# Mutating a nanobody against a HicA family toxin

The target is a bacterial addiction module toxin of the HicA family: MNTATKLLNAMRQNPNDWAMAKLLTVAKQHGIEVRSTGGSHHVFSHPSAKDPLSVPAHRPIKAIYIKRFVALIDQILE

The starting nanobody, numbered sequentially along its chain, is: QVQLQESGGGLVQAGDSLRLSCAASGRTDGIGIMGWFRQAPGKEREFVAASGLYTSYRDSVKGRFTISRNNAKNTVYLQMNSLKPEDTAVYYCVASKRVYVVDMAIREKYDYWGQGTQVTVSS

Predicted complex (target, then binder):
């Protein structure tokens, strides 16, 4: 099991205390393109996901955004 | 809104080294990827190297060329060793506000392009 898969599983179990670098590791594993919005937000997009997800880059990332990020991955995996 | 200025091109002999530099200015916040394309006379622009969340090289330059960045200066460098006549081209600096892309060799992923610097490698 690679690092990105372990990170995703950990996010599912506990969505608290995550930083953007970990989301980028998972995004790379799943072919999710990432765009910066003036440095304040990262926008995650993938053809298999209905809507892009905007996540504030401020540490730590609030748990609601981690839950939304996991949901984005789940859409892609279907 | 982003200006890219290349430097370091020139005429060298096969086997020599050159170091290209490219500085970004203007509204540079959010630049996540910087890199290089090149175009030989009569050919299409082709990917050389790019650096961002990961680093990617065209296969024909792997082991000879090294890309590096100084993010504080918004500057990307291309160290070109063991130059061959086939490396002769105009080298274009490129930049993107994307942080991660699946394929860095796709031209359309780059929002900003420099005017180019000539590299000529004689045998």

Every structure and outcome here is a computed prediction, and no binding has been measured.

1. What do Tyr54→His in CDR2 and Val102→Lys in CDR3 do together? Predicted binding is about the same, so the starting design remains the reference. His54 only grazes the target's Lys28, as the tyrosine did. Val102 rests against the target's Gly31, while the lysine finds no steady partner, suggesting that this small contact is dispensable.

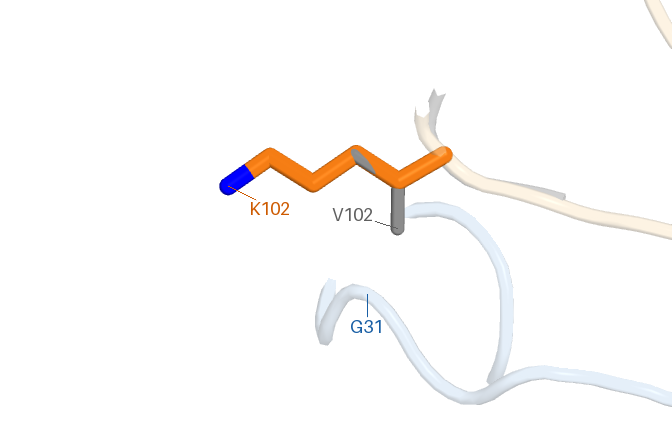
Val102→Lys beside target Gly31, with the old side chain gray, the new one orange and target residues blue. Throughout, dashed lines are the polar contacts of just the one model drawn; the text goes by what most predictions agree on, which may be fewer bonds.

2. How does Lys109→Ser in CDR3 fare? The predicted effect is strongly negative. In the reference, Lys109 forms a salt bridge with Glu33, on a strand of the target. Serine is short and uncharged, so it cannot replace that pairing, and the mutant has no reliably modelled position on the toxin.

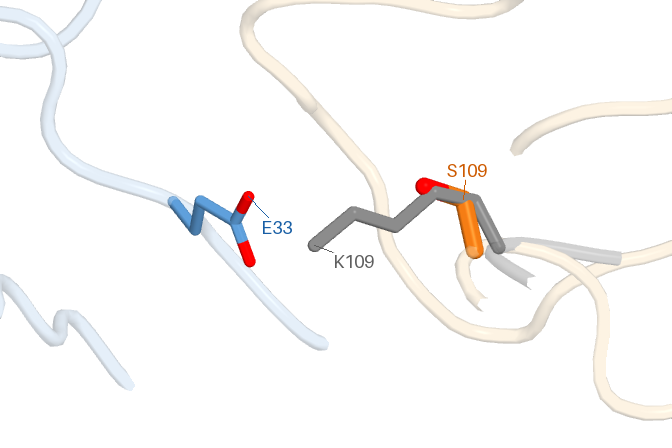
Lys109→Ser with target Glu33.

3. What about Val101→Tyr, also in CDR3? Predicted binding is much weaker. Val101 lies against the target's Glu33, and with tyrosine the complex becomes uncertain. Valine is compact and favors an extended backbone, so the large ring may crowd the site or unsettle the loop.

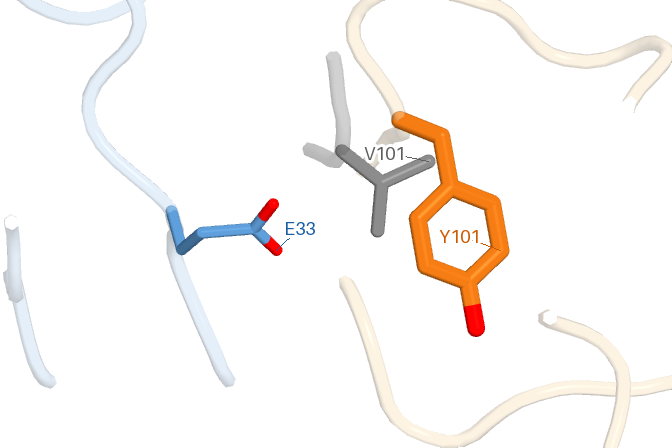
Val101→Tyr with target Glu33.

4. What comes of combining Leu53→Ile in CDR2 with Val102→Ile and Lys109→Tyr? The set is computed to be highly unfavorable. The original residues meet the target's Leu24, Gly31 and Glu33, respectively, but the mutant cannot be placed with confidence. Losing the Lys109 salt bridge is a plausible cause, given mutant 2, although either isoleucine could contribute.

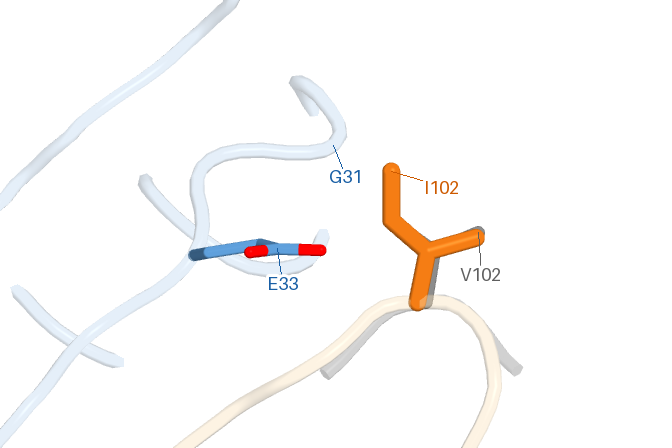
Val102→Ile with target Gly31 and Glu33.

5. And Leu53→Phe on its own? Predicted binding is weaker. Leu53 makes a hydrophobic contact with Leu24 on a target helix. Phenylalanine is hydrophobic too, but larger and flatter, so shape may matter here, though the modelled complex is too uncertain to show how the ring sits.

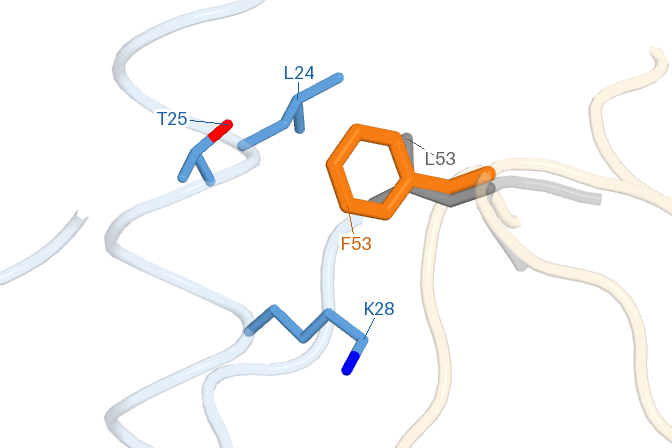
Leu53→Phe with target Leu24, Thr25 and Lys28.

6. What does Lys109→Gly do? It has a large negative predicted effect, and no dependable binding arrangement emerges. Glycine adds flexibility and leaves no side chain to pair with the target's Glu33. Serine and glycine each give this result alone, which points to the long, positive lysine as an important anchor.

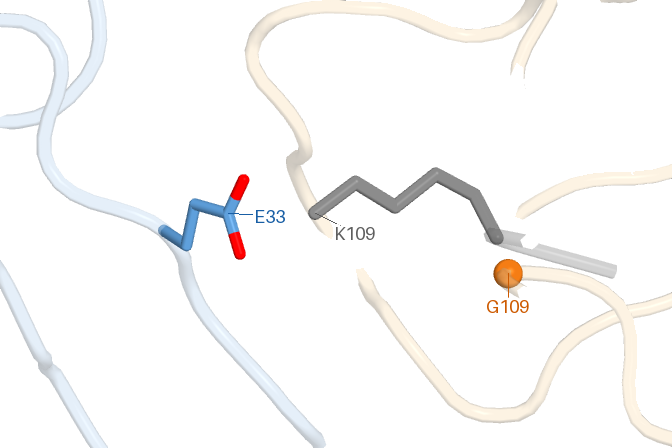
Lys109→Gly with target Glu33.

7. How do Gly30→Arg in CDR1 and Arg98→Lys and Val101→Pro in CDR3 work out? Predicted binding is far weaker, and the mutant's placement is unresolved. In the reference, Gly30 brushes the target's Ser36, Arg98 sits near the like-charged target Arg35, and Val101 touches target Glu33. Lysine keeps the positive charge, arginine adds another, and proline restricts the backbone, but these effects cannot be separated.

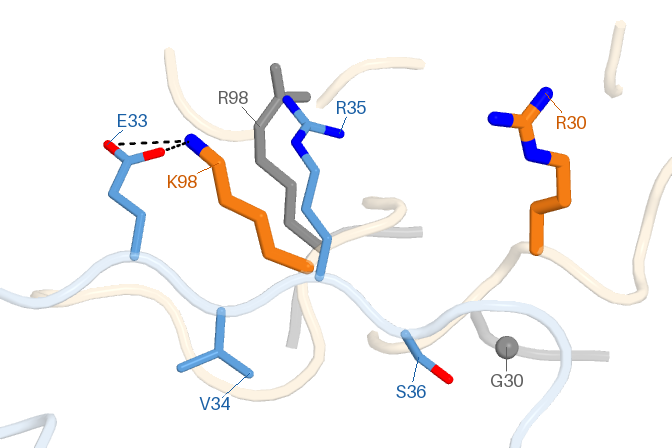
Arg98→Lys and Gly30→Arg with target Glu33, Val34, Arg35 and Ser36.

8. What happens with Tyr100→Leu in CDR3? The predicted effect is strongly positive, and this mutant becomes the reference. Tyr100 lies against the target's Lys28, Gly31, Ile32 and Val34 and hydrogen-bonds to the Lys28 backbone. Leucine gives up that bond and nestles against target Ala27, Lys28 and Val34, keeping the backbone pairing with Val34. This patch between helix and strand seems to suit a purely nonpolar side chain.

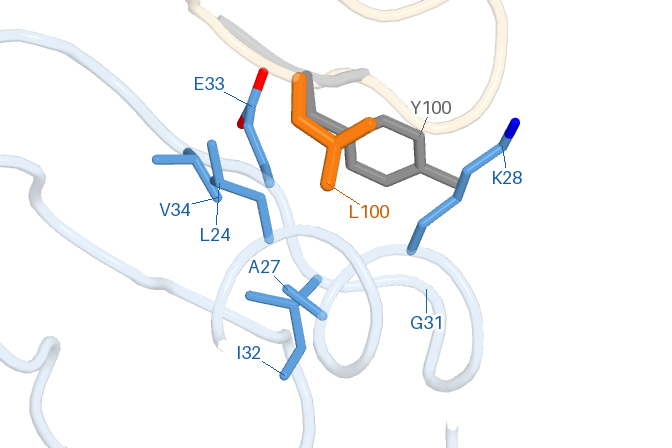
Tyr100→Leu with target Ala27, Lys28, Gly31, Ile32 and Val34.

9. What is the effect of Lys97→Asn with Arg98→Ile in CDR3? The pair is computed to be favorable and is carried forward. Asn97 keeps the backbone pairing with the target's Ser36, adds hydrogen bonding to that backbone and to target Arg35, and rests against the arginine. Ile98 also leans on Arg35, giving up the salt bridge that Arg98 makes with target Glu33 in mutant 8. Removing positive charge beside Arg35 may relieve repulsion, although the binder's Lys109 now lies near it. Neither mutation can be credited alone.

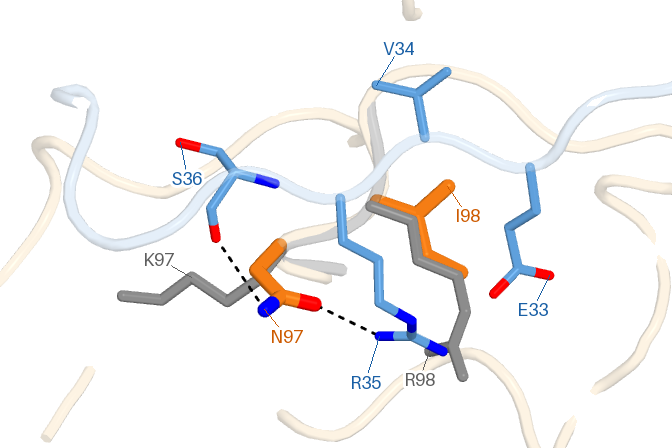
Arg98→Ile and Lys97→Asn with target Glu33, Arg35 and Ser36.

10. Where do Asp29→Leu in CDR1 and Ile98→Thr lead? Predicted binding is weaker. Like the aspartate, Leu29 only skims the target's Gly38 and Gly39. Thr98 trades packing on target Arg35 for a hydrogen bond, and the binder's Asp111 gains a salt bridge to that arginine. However, the binder's Asn97 loses the hydrogen bonds it gained in mutant 9, and its Val101 leaves target Glu33. The new polar contacts apparently do not make up for the lost ones.

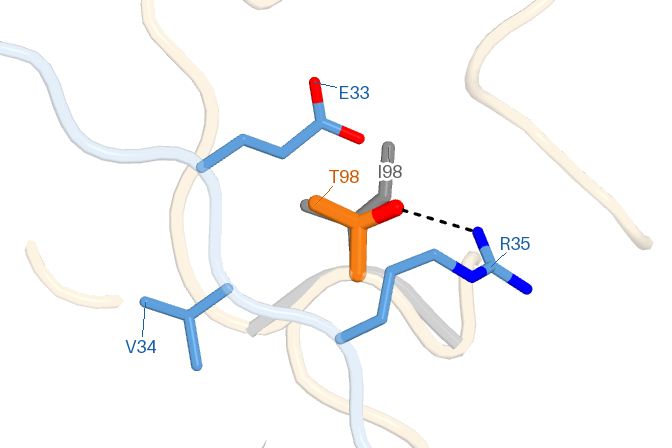
Ile98→Thr with target Glu33, Val34 and Arg35.

11. What about Gly30→Asp together with Ser96→Glu and Leu100→Phe in CDR3? The predicted effect is sharply negative, with no trustworthy model of the complex. In the reference, Gly30 is at the fringe of the target's Ser36, Gly38 and Gly39, Ser96 grazes target Arg35, and Leu100 occupies the helix-side patch. Larger, charged residues may fit poorly at 30 and 96, but no single mutation can be blamed.

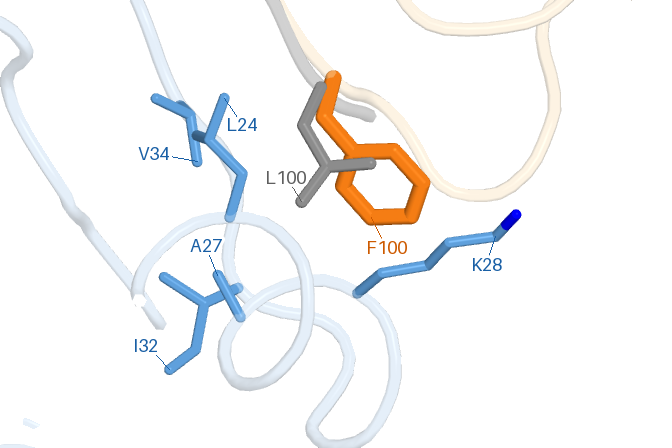
Leu100→Phe with target Ala27, Lys28 and Val34.

12. How does Gly30→Ser fare alongside Val99→Thr and Ala105→Asn in CDR3? This combination is computed to be very unfavorable. Val99 sits among the target's Leu24, Val34, Ser36 and His42. Threonine keeps the backbone pairing with Val34 but loses the Ser36 contact and brings a hydroxyl into largely nonpolar surroundings. Ser30 settles against target Gly38, while binder position 105 still has no steady contact. The binder's Asp111 also pairs with target Arg35, and its Ile98 reaches target Glu33. Burying the hydroxyl is a plausible cost, though it is not tested alone.

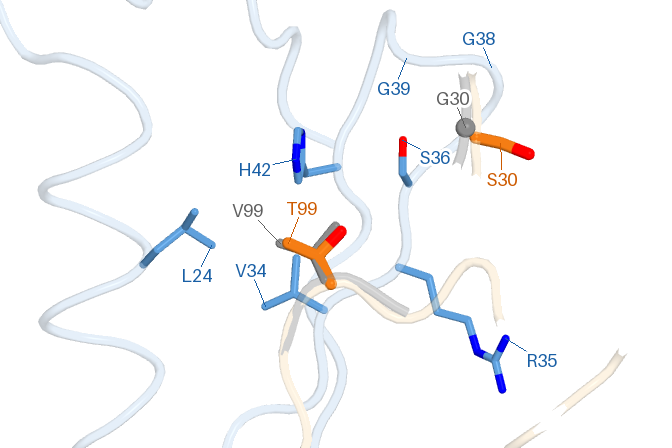
Val99→Thr and Gly30→Ser with target Leu24, Val34, Ser36, Gly38 and His42.

13. What follows from Asp29→Gly, Tyr54→Asn and Ser96→Gly? The predicted effect is negative. Gly29 remains marginal to the target, and Gly96 loses the serine's slight contact with target Arg35. Asn54 hydrogen-bonds to target Lys28, where the reference's tyrosine packs. As in mutant 10, the binder gains the Asp111 salt bridge but loses the extra Asn97 hydrogen bonds and the Val101 contact. The glycines may also loosen their loops.

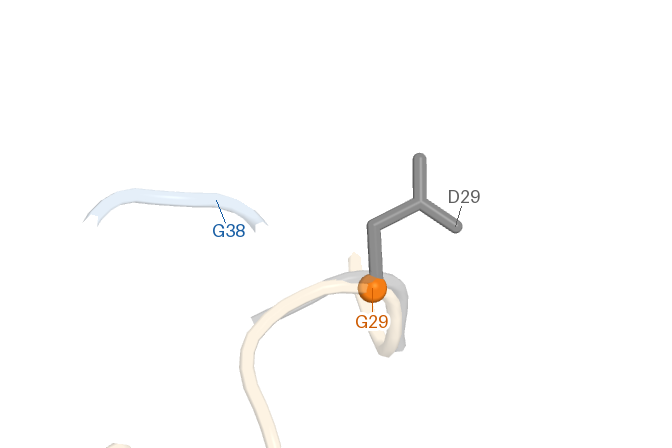
Asp29→Gly with target Gly38.

14. What do Asn97→Tyr, Val99→Asp and Val101→Asn do to CDR3? Predicted binding is much weaker, and the mutant's position is uncertain. In the reference, these residues line the target strand from Glu33 to Ser36. Tyrosine adds bulk, asparagine replaces a nonpolar contact, and aspartate would put a charge beside target Leu24 and Val34. That charge looks especially costly, but its share is unknown.

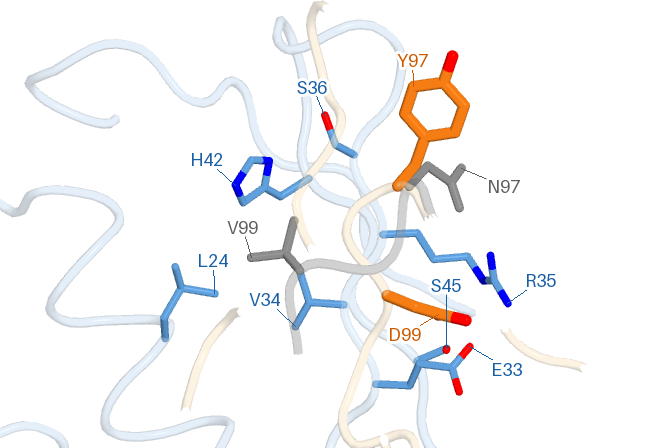
Asn97→Tyr and Val99→Asp, laid onto the reference's pose, with target Leu24, Val34, Arg35, Ser36 and His42.

15. How do Ile98→Tyr, Leu100→Phe and Val102→Asn turn out? Predicted binding is stronger, making this the new reference. Tyr98 lies against the target's Arg35, as isoleucine did, and aromatic rings generally pair well with arginine. Phe100 leaves target Ala27 but reaches Gly31 and Ile32, keeping Lys28 and Val34. Asn102 still touches target Gly31 and now hydrogen-bonds to its backbone, while its own backbone bonds to target Glu33.

The binder's Asp111 pairs with Arg35 and its Lys109 no longer sits near that charge, though Asn97 loses its extra hydrogen bonds. The credit belongs to the set. Since Phe100 is also in mutant 11, that loss probably reflects the accompanying mutations or the different background.

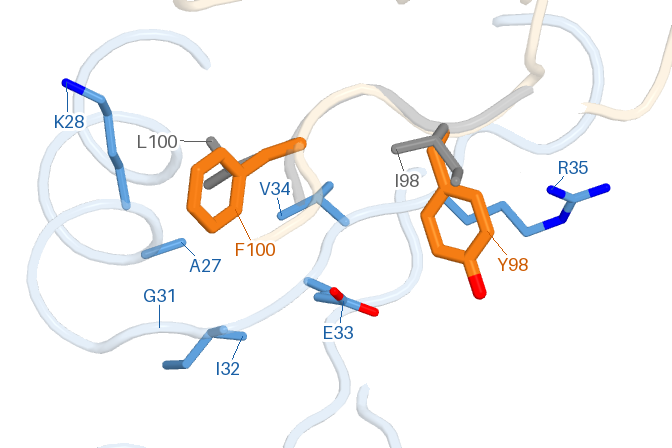
Leu100→Phe and Ile98→Tyr with target Lys28, Gly31, Ile32, Val34 and Arg35.

16. What does Phe100→Arg do? It is computed to be unfavorable. Arginine keeps the contacts with the target's Lys28 and Val34 and hydrogen-bonds to the target Ile32 backbone, but no longer packs on Gly31 or Ile32. The binder's Tyr54 also leaves Lys28, while its Asn102 comes to rest on target Glu33. Reduced nonpolar contact and a positive charge near Lys28 probably outweigh the gains.

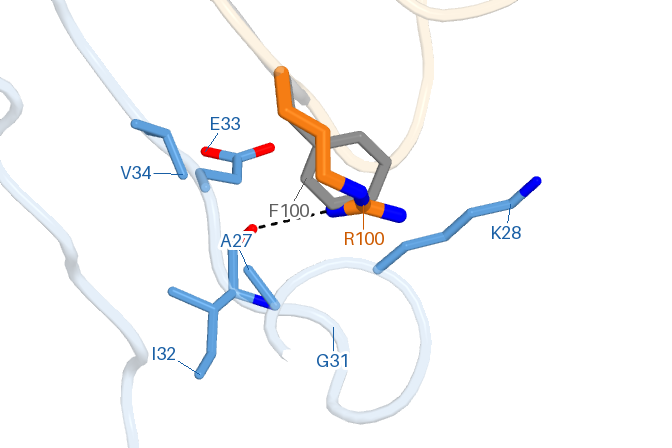
Phe100→Arg with target Lys28, Gly31, Ile32 and Val34.

The best design overall is mutant 15, which differs from the start by Lys97→Asn, Arg98→Tyr, Tyr100→Phe and Val102→Asn. Its interface is confidently modelled, and its predicted binding is much stronger than the starting nanobody's.

Its sequence is: QVQLQESGGGLVQAGDSLRLSCAASGRTDGIGIMGWFRQAPGKEREFVAASGLYTSYRDSVKGRFTISRNNAKNTVYLQMNSLKPEDTAVYYCVASNYVFVNDMAIREKYDYWGQGTQVTVSS

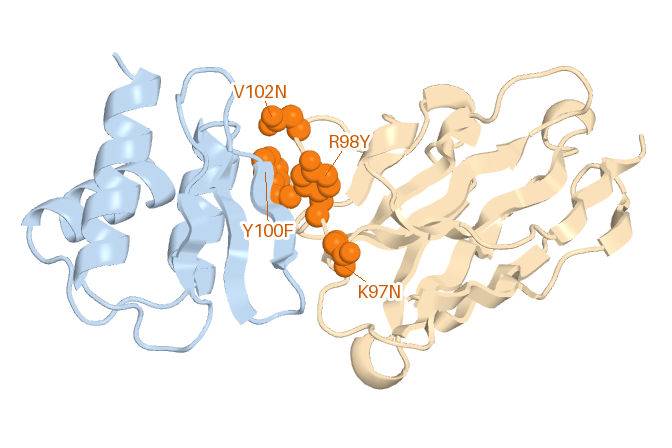
The final complex, with the target pale blue, the binder pale orange and the side chains that differ from the start as orange spheres.

So what does this toxin want from a binder? The predictions favor a CDR3 running along the target strand, with binder residues 97, 99 and 100 pairing backbone to backbone with target Ser36 and Val34. They favor compact valines at 99 and 101 and a nonpolar leucine or phenylalanine at 100. In CDR2, Leu53 and Tyr54 cover the target helix at Leu24 and Lys28.

Around that core, the predictions favor Lys109 opposite target Glu33 and neutral residues, such as Asn97 and Tyr98, beside target Arg35. Asn102 suits the target backbone at Gly31, though these last three choices are supported only in combination. The binder's Asp111 bridges to Arg35, but does so in weaker-predicted mutants too.

The predictions argue against removing Lys109, placing large rings at 53 or 101, or using tyrosine or arginine at 100. Less certainly, they disfavor polar or charged residues at 99 and trading snug packing for an extra hydrogen bond.